# Changes to an antibody Fv against a DUF2171 domain-containing protein

Target sequence: MTQTSQIREHMEVKGSDGGHVGRVDHVLGNEIELAKMDIAGGFKHHLIPLSWVDHVDEHVHLNVSKDDAKAQWREKH

Starting Fv: VH: QVQLVQSGAEVKKPGASVKVSCKASGYDFIYSAVHWVRQAPGQGLEWMGRILLLTGDTKYAPRLQDRVTMTRDTSTSTVYMELSSLRSEDTAVYYCARTDPVGIPAYWGQGTTVTVSS VL: DVVMTQSPLSLPVTLGQPASISCKSSQSLQYSNNRYNLHWFQQRPGQSPRRLIYKASNRDSGVPDRFSGSGSGTDFTLKISRVEAEDVGVYYCMQYLTSPATFGQGTRLEIK

Predicted starting complex, target first:
Amino acid sequence: MTQTSQIREHMEVKGSDGGHVGRVDHVLGNEIELAKMDIAGGFKHHLIPLSWVDHVDEHVHLNVSKDDAKAQWREKH
Amino acid sequence: QVQLVQSGAEVKKPGASVKVSCKASGYDFIYSAVHWVRQAPGQGLEWMGRILLLTGDTKYAPRLQDRVTMTRDTSTSTVYMELSSLRSEDTAVYYCARTDPVGIPAYWGQGTTVTVSS
Amino acid sequence: DVVMTQSPLSLPVTLGQPASISCKSSQSLQYSNNRYNLHWFQQRPGQSPRRLIYKASNRDSGVPDRFSGSGSGTDFTLKISRVEAEDVGVYYCMQYLTSPATFGQGTRLEIK
Repeated sequence: MTQTSQIREHMEVKGSDGGHVGRVDHVLGNEIELAKMDIAGGFKHHLIPLSWVDHVDEHVHLNVSKDDAKAQWREKH
Repeated sequence: QVQLVQSGAEVKKPGASVKVSCKASGYDFIYSAVHWVRQAPGQGLEWMGRILLLTGDTKYAPRLQDRVTMTRDTSTSTVYMELSSLRSEDTAVYYCARTDPVGIPAYWGQGTTVTVSS
Repeated sequence: DVVMTQSPLSLPVTLGQPASISCKSSQSLQYSNNRYNLHWFQQRPGQSPRRLIYKASNRDSGVPDRFSGSGSGTDFTLKISRVEAEDVGVYYCMQYLTSPATFGQGTRLEIK
């Protein structure tokens, strides 16, 4: 509850390696919806599980690397 | 209880290939990765690569990337590591290791001895 | 590749005495404020490796509290407060902040 309540829109989501994964759009159930990427692709949100969250400070930090997150994240249709 | 059971020992000639299996049982979770780590006789641990169980995505150690292939069969909960163009220095014990939610290898197989000799 | 350097490589210890193993990385392992991608594994004779400590200082479930990890940046330490006979084996540090994952050379702990 407290960790999820700390997740706010626009927060940067970082992989375990510090790499940029995306920015929070919404928290929906047990997933984080990431904001659409800019001009490249521009039309798709990605979803990552809340279970990946290691800790939250000014950013959301994951237990998976940037590359592993992007390899496993789901597209919103 | 999580268990990883690997296939049995192999003896190979230089130039051949070997395929080691690693079957998981017990607890399972979809965001696991399986790492492969080998240990030559009397030597330390060498990371070979990892495969993501959800997608089959792989990363390999640069020294081995031309010779190693990792695959998985989700229906049997089994991961495979294949090493081709074997050399005598590939003689080692090969371990599979599965990550837990922390994202670091936590559950290790018993090891598979591969001996490469002419 | 990140080079992990352990010292000592051989560590004879009297039963009941403390032991300390150093691990130094060729670059910082920091991934967040006061958080480091440095892990410790134990390999007892004839056995597979076992995770002891993850993310520098977090003791794994079932690991005795005589084991502790500390350090920051590039310098890390595994300590055993009172060595027991079952602690004989080889200890490895590991990083996976960047690919490829890399291990230290190992420190062989023996009872003298």

The target is a DUF2171 domain-containing protein, or possibly one domain of it. The site includes helical residues (W52, D67, D68, A71, Q72), strand residues (P49, D54, H55, H61, L62) and loop residues (G15 to G18, D57, N63, V64). At the start, CDR-H2 faces the helical stretch from target D67 to Q72, while CDR-L1 and CDR-L2 gather around target D54 and H55.

Antibody residues are marked heavy or light and numbered sequentially along each chain. All structures here are predictions, and the binding outcomes are computed from them rather than measured. Each mutant is compared with the parent sequence, meaning the best design up to that point.

## Heavy G103H

What happens when this CDR-H3 glycine becomes histidine?

Result: Computed binding goes up, and the mutant becomes the parent sequence. Glycine only grazes target N63, whereas histidine rests against both N63 and V64. The ring probably covers loop surface that glycine, with no side chain, leaves open.

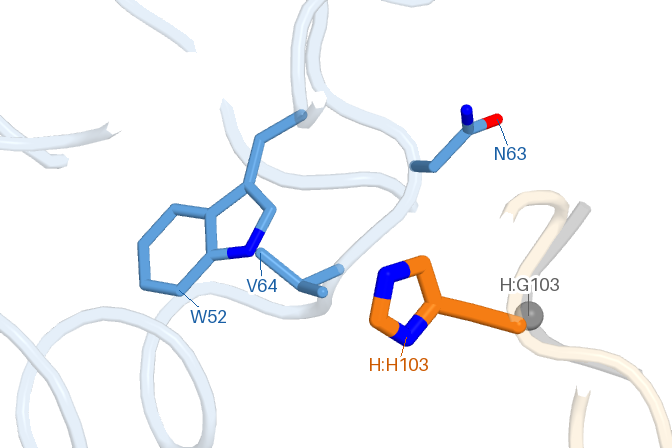
Heavy G103H near target W52, N63 and V64, with the old residue in gray, the new side chain in orange and target residues in blue. Each close-up shows one of several predicted models, with close polar atoms joined by dashes; a bond that most other predictions lack is treated as absent in the text.

## Heavy L54P

How does proline fare in place of this CDR-H2 leucine?

Result: The change is predicted to be very damaging and is dropped. Leucine lies against target Q72, but the mutant cannot be placed reliably on the target. Proline restricts the backbone and may distort the loop.

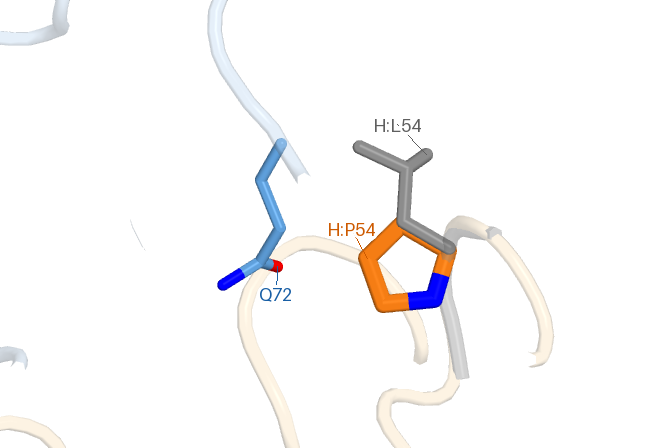
Heavy L54P beside target Q72.

## Heavy T55N

What does exchanging threonine for asparagine do at the next CDR-H2 position?

Result: The modelled interaction gets weaker, so threonine stays. Asparagine trades contact with target Q72 for a hydrogen bond to the backbone of target A71, and heavy K59 loses its packing against target D67. The new bond apparently does not repay those losses.

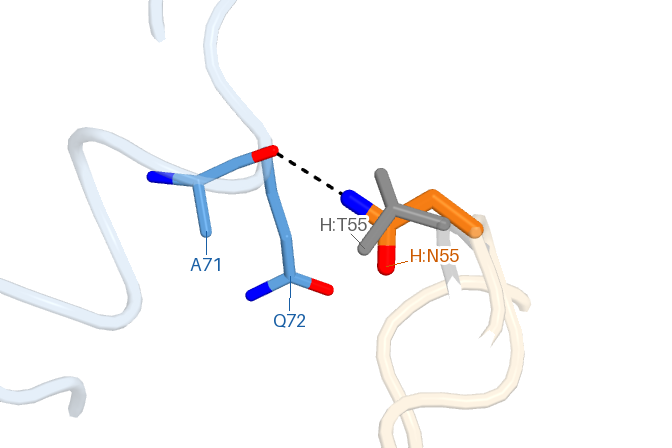
Heavy T55N with target A71 and Q72.

## Heavy L54Y

What if an aromatic side chain replaces leucine in CDR-H2?

Result: Computed binding goes down sharply, and leucine is kept. Where the parent sequence has leucine against target Q72, this mutant has no dependable binding geometry, so contacts cannot explain the loss.

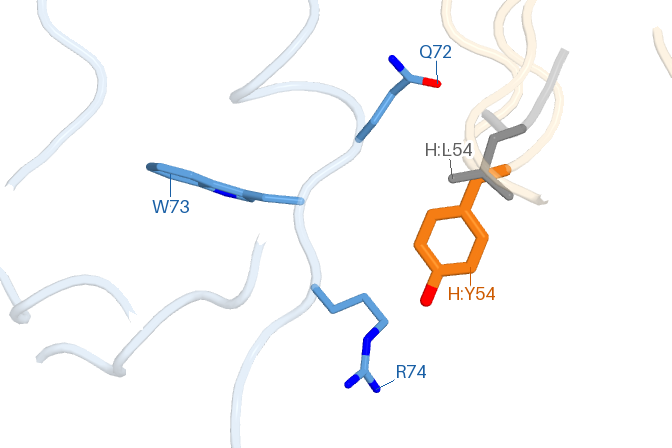
Heavy L54Y near target Q72, W73 and R74.

## Light R35K

How does lysine compare with arginine at this CDR-L1 position?

Result: Lysine is predicted to be damaging and is not adopted. Arginine forms a salt bridge with target D54 and both touches and hydrogen-bonds to target H55. Lysine keeps only the packing, although light Y31 gains a hydrogen bond to target D54. Arginine's reach and branched hydrogen-bonding tip seem to matter beyond its charge.

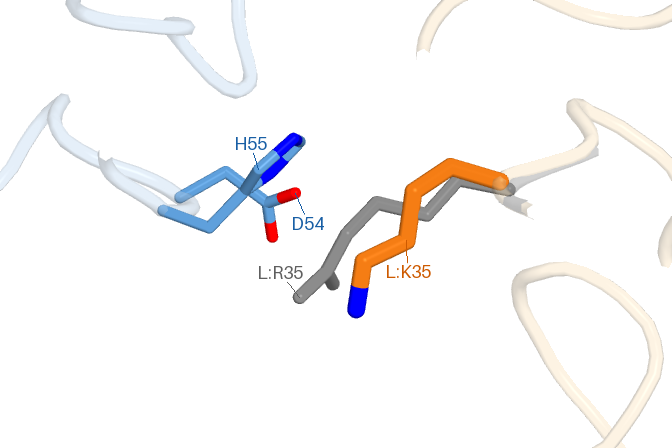
Light R35K with target D54 and H55.

## Light Y31W/L97K

What follows from tryptophan in CDR-L1 together with lysine in CDR-L3?

Result: The modelled interaction gets stronger, and both changes enter the parent sequence. Tyrosine only skims the target, while tryptophan settles against target S16, D54, H55, L62 and N63. Light L97 leans on target D17, whereas lysine just brushes S16 and D17.

Elsewhere, hydrogen bonds appear from heavy H103 to target N63 and from light N37 to the target S16 backbone. Light S32 gains contact with target H61, and light K55 loses its bond to target N63. The broad indole ring is a plausible source of the gain, but neither change is tested alone.

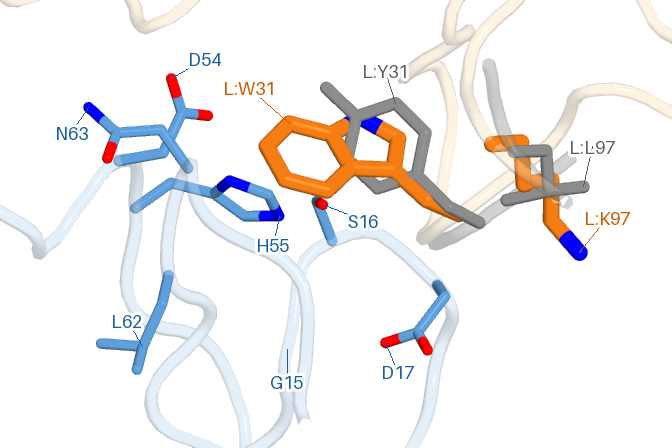
Light Y31W/L97K among target S16, D17, D54, H55, L62 and N63.

## Heavy L54N

How does a small amide perform in place of the CDR-H2 leucine?

Result: Computed binding goes down, leaving the parent sequence as it is. Asparagine preserves the contact with target Q72 and adds a hydrogen bond to it, so the contacts alone do not explain the decline. One possibility is that stripping water from the amide costs more than the bond returns.

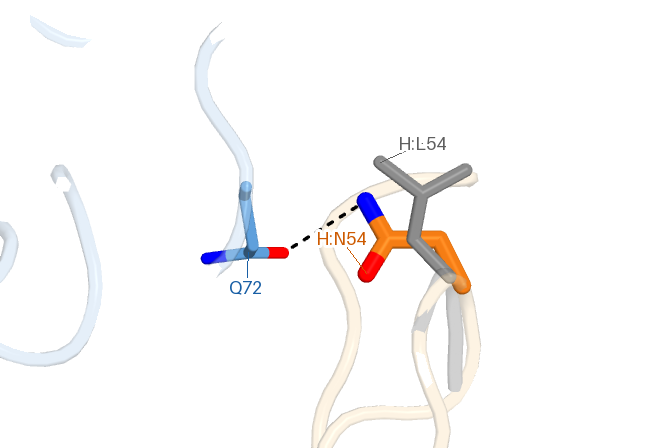
Heavy L54N beside target Q72.

## Heavy L54Q/light W31Y

What is the effect of glutamine in CDR-H2 combined with a return to tyrosine in CDR-L1?

Result: The pair is predicted to be damaging and is discarded. Glutamine makes only glancing contact with target Q72, where leucine sits snugly. Tyrosine hydrogen-bonds to target D54 but gives up tryptophan's wide footprint. Light S32 and K55 gain hydrogen bonds to target D57 and N63, respectively, while heavy H103 loses its bond to target N63. Reduced packing at either changed position could be responsible.

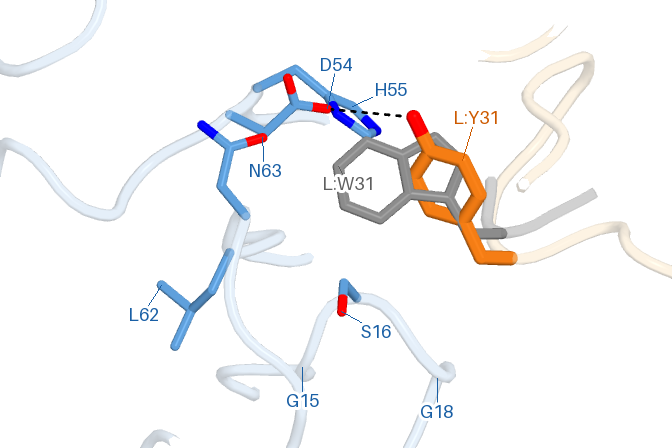
Light W31Y near target S16, D54, H55, L62 and N63.

## Heavy L52D/light S32N

What happens with aspartate in CDR-H2 and asparagine in CDR-L1?

Result: The modelled interaction gets much weaker, and neither change is kept. In the parent sequence, heavy L52 lies against target D68 and Q72, while light S32 hydrogen-bonds to target H55 and touches H55 and H61. The mutant yields no trustworthy pose. Repulsion between the new aspartate and target D68 is plausible, but cannot be separated from the effect of replacing serine.

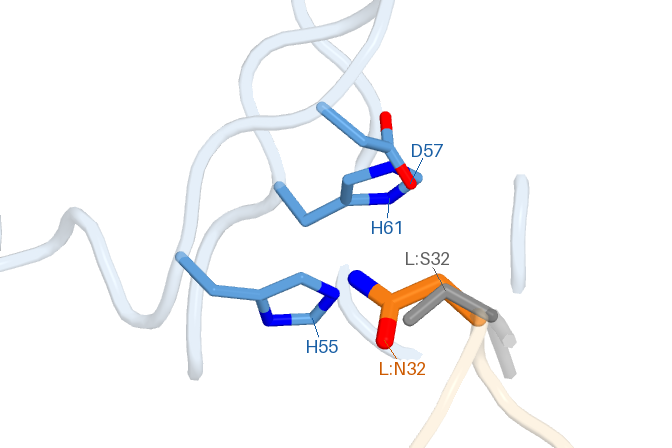
Light S32N, laid onto the parent sequence's pose, with target H55, D57 and H61.

## Heavy L54Y/light S32T

How does tyrosine in CDR-H2 fare alongside threonine in CDR-L1?

Result: Computed binding falls, and the parent sequence stands. Tyrosine meets target Q72 as leucine does. Threonine retains serine's hydrogen bond to target H55 and contact with H61, but not its packing against H55. Light W31 gains a bond to the target S16 backbone, and light K55 replaces heavy H103 in bonding to target N63. Tyrosine can evidently be accommodated in this background, and the loss cannot be assigned to one change.

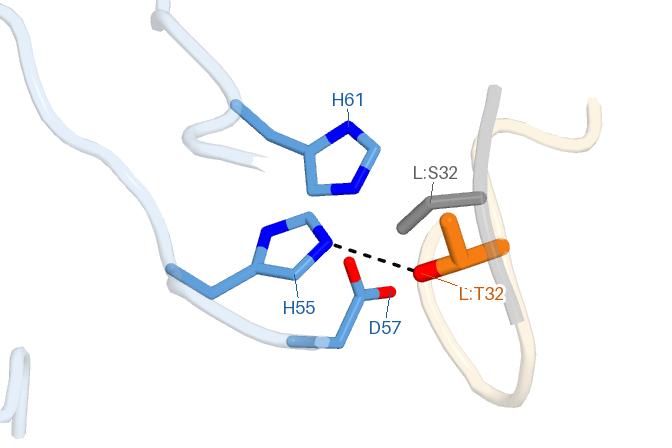
Light S32T with target H55, D57 and H61.

## Light K55L

What does a hydrophobic residue do in place of this CDR-L2 lysine?

Result: Leucine is predicted to be strongly damaging, so lysine remains. The salt bridge to target D54 disappears, and leucine finds no lasting partner. Light S32 also loses its packing against target H55, and light N37 its bond to the target S16 backbone. This suggests that a positive charge facing target D54 helps seat the light chain.

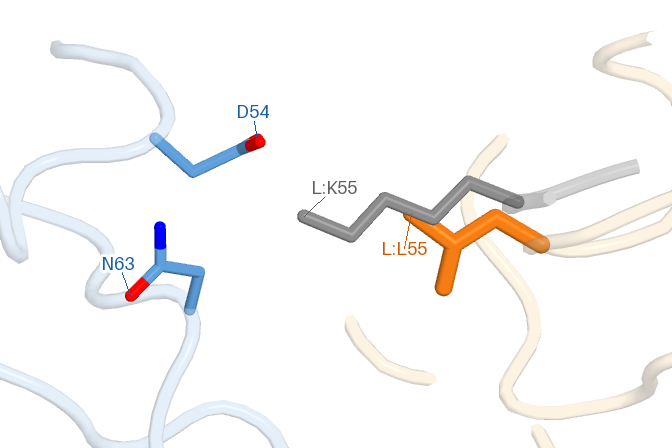
Light K55L near target D54 and N63.

## Light S32Q

What if the CDR-L1 serine becomes the longer glutamine?

Result: Computed binding drops steeply, and serine is retained. Glutamine still touches target H55 and H61 but loses the hydrogen bond to H55, while light K97 gains firmer contact with target D17. A short hydroxyl side chain probably matches the spacing to the histidine better than a long amide does.

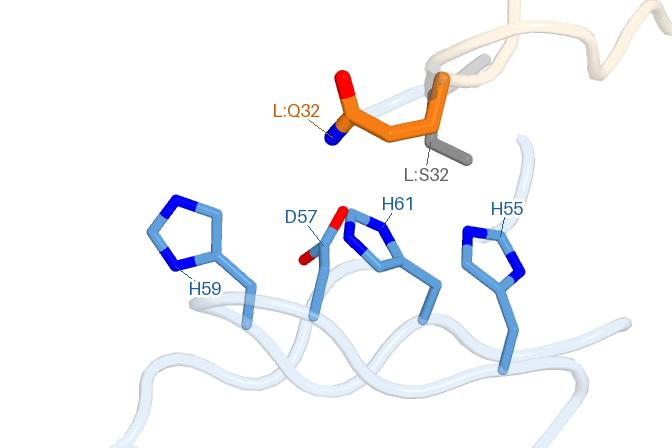
Light S32Q among target H55, D57, H59 and H61.

## Light R35T

How does a short, neutral threonine compare with the CDR-L1 arginine?

Result: The modelled interaction becomes far weaker, so arginine stays. Threonine touches target H55 but forms neither the hydrogen bond to it nor the salt bridge to target D54. Packing is also lost between light W31 and target H55 and between heavy K59 and target D67. Light K55 takes over the target N63 bond from heavy H103, and light K97 settles against target D17. Lysine and threonine both forfeit arginine's polar links, which points to those links as important.

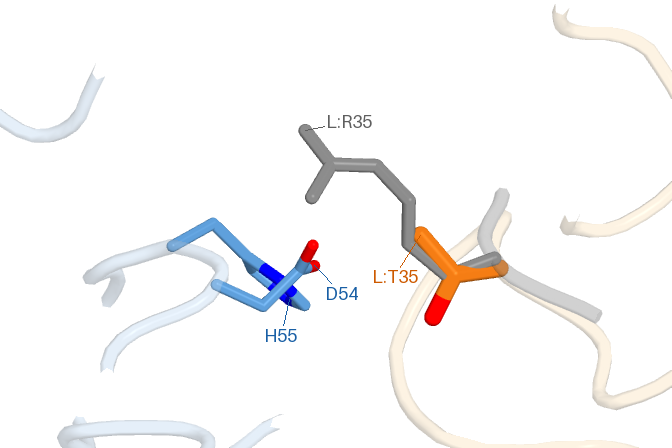
Light R35T with target D54 and H55.

## Heavy T55V/light S32H

What comes of pairing valine in CDR-H2 with histidine in CDR-L1?

Result: Together they are predicted to be highly damaging and are set aside. Valine rests on target Q72, whereas threonine in this parent sequence only grazes A71 and Q72. Histidine keeps contact with target H61 and hydrogen-bonds to D57, but loses serine's links to H55. That loss echoes light S32Q, although valine may contribute too.

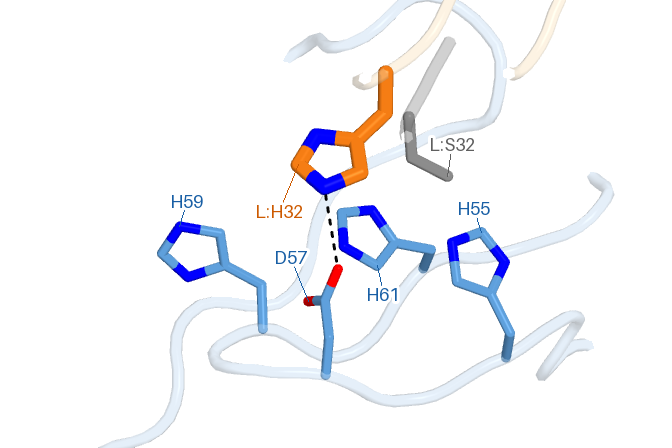
Light S32H among target H55, D57, H59 and H61.

## Light N37Q

What does lengthening this CDR-L1 amide by one methylene do?

Result: The change is predicted to be advantageous and joins the parent sequence. Both amides hydrogen-bond to the target S16 backbone, so the contact differences lie elsewhere. Light S32 gains hydrogen bonds to target D57 and H61. Target N63 gains a bond from light K55, but loses its bonds to heavy H103 and the heavy P101 backbone, along with its contact with light W31. The longer side chain may let the light chain settle more favorably while keeping its hold on the target backbone.

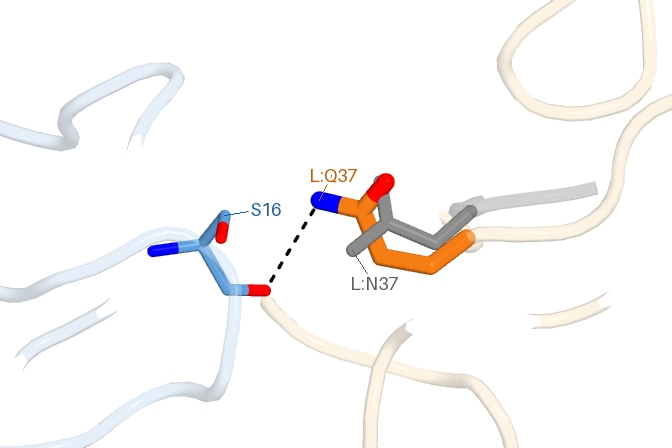
Light N37Q beside target S16.

## Heavy R50E/light K97T

What happens when a CDR-H2 arginine becomes glutamate and the CDR-L3 lysine becomes threonine?

Result: Computed binding goes down by a wide margin, and neither change is carried forward. Arginine's salt bridge with target D68 gives way to neighboring negative charges, and threonine hardly reaches target D17, which lysine contacts. Hydrogen bonds also vanish from light S32 to target D57 and H61, and from light R35 to target H55. Repulsion is a likely contributor, though the charge reversal is not tested alone.

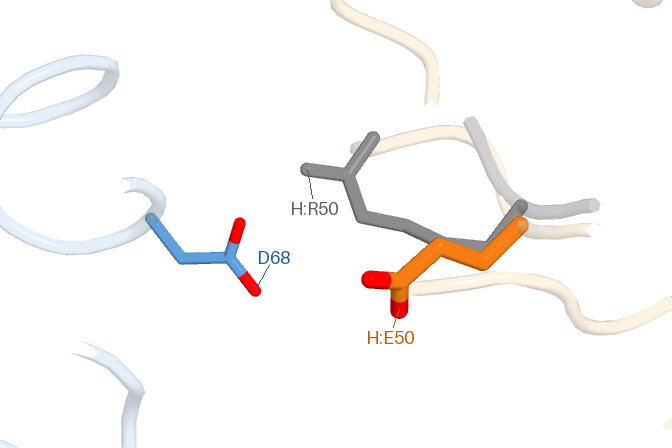
Heavy R50E beside target D68.

## The resulting design

The best design carries heavy G103H and light Y31W/N37Q/L97K. Its predicted binding is far better than that of the starting Fv, and its interface is modelled with confidence.

Final Fv: VH: QVQLVQSGAEVKKPGASVKVSCKASGYDFIYSAVHWVRQAPGQGLEWMGRILLLTGDTKYAPRLQDRVTMTRDTSTSTVYMELSSLRSEDTAVYYCARTDPVHIPAYWGQGTTVTVSS VL: DVVMTQSPLSLPVTLGQPASISCKSSQSLQWSNNRYQLHWFQQRPGQSPRRLIYKASNRDSGVPDRFSGSGSGTDFTLKISRVEAEDVGVYYCMQYKTSPATFGQGTRLEIK

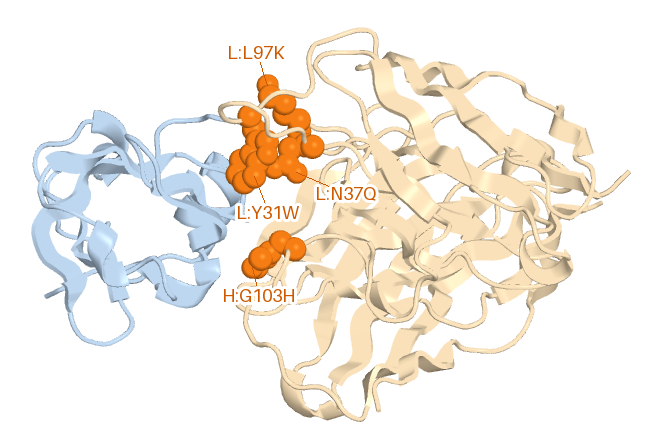
The whole final complex, with the target in pale blue, the Fv in pale orange and side chains that differ from the start as orange spheres.

## What this target wants from a binder

The predictions favor positive side chains opposite the target's aspartates: light R35 and K55 at target D54, and heavy R50 and K59 at target D68 and D67, respectively. Single changes support the light pair, while heavy R50 is changed only in combination and heavy K59 is untested.

They also favor a ring at heavy 103, where histidine covers target N63 and V64, and probably tryptophan at light 31, spanning target S16, D54, H55, H61 and L62. The separate value of light K97 at target D17 is unresolved. Among the polar residues tried, the models prefer serine at light 32, beside target H55, D57 and H61, and glutamine at light 37, reaching the target S16 backbone. Around target Q72, they favor keeping heavy L52, L54 and T55.

The changes to avoid, on these predictions, are removing the salt bridges to target D54, placing acidic residues near target D68, enlarging light S32, and replacing heavy L54 with proline, tyrosine or an amide. An added hydrogen bond does not by itself ensure stronger computed binding.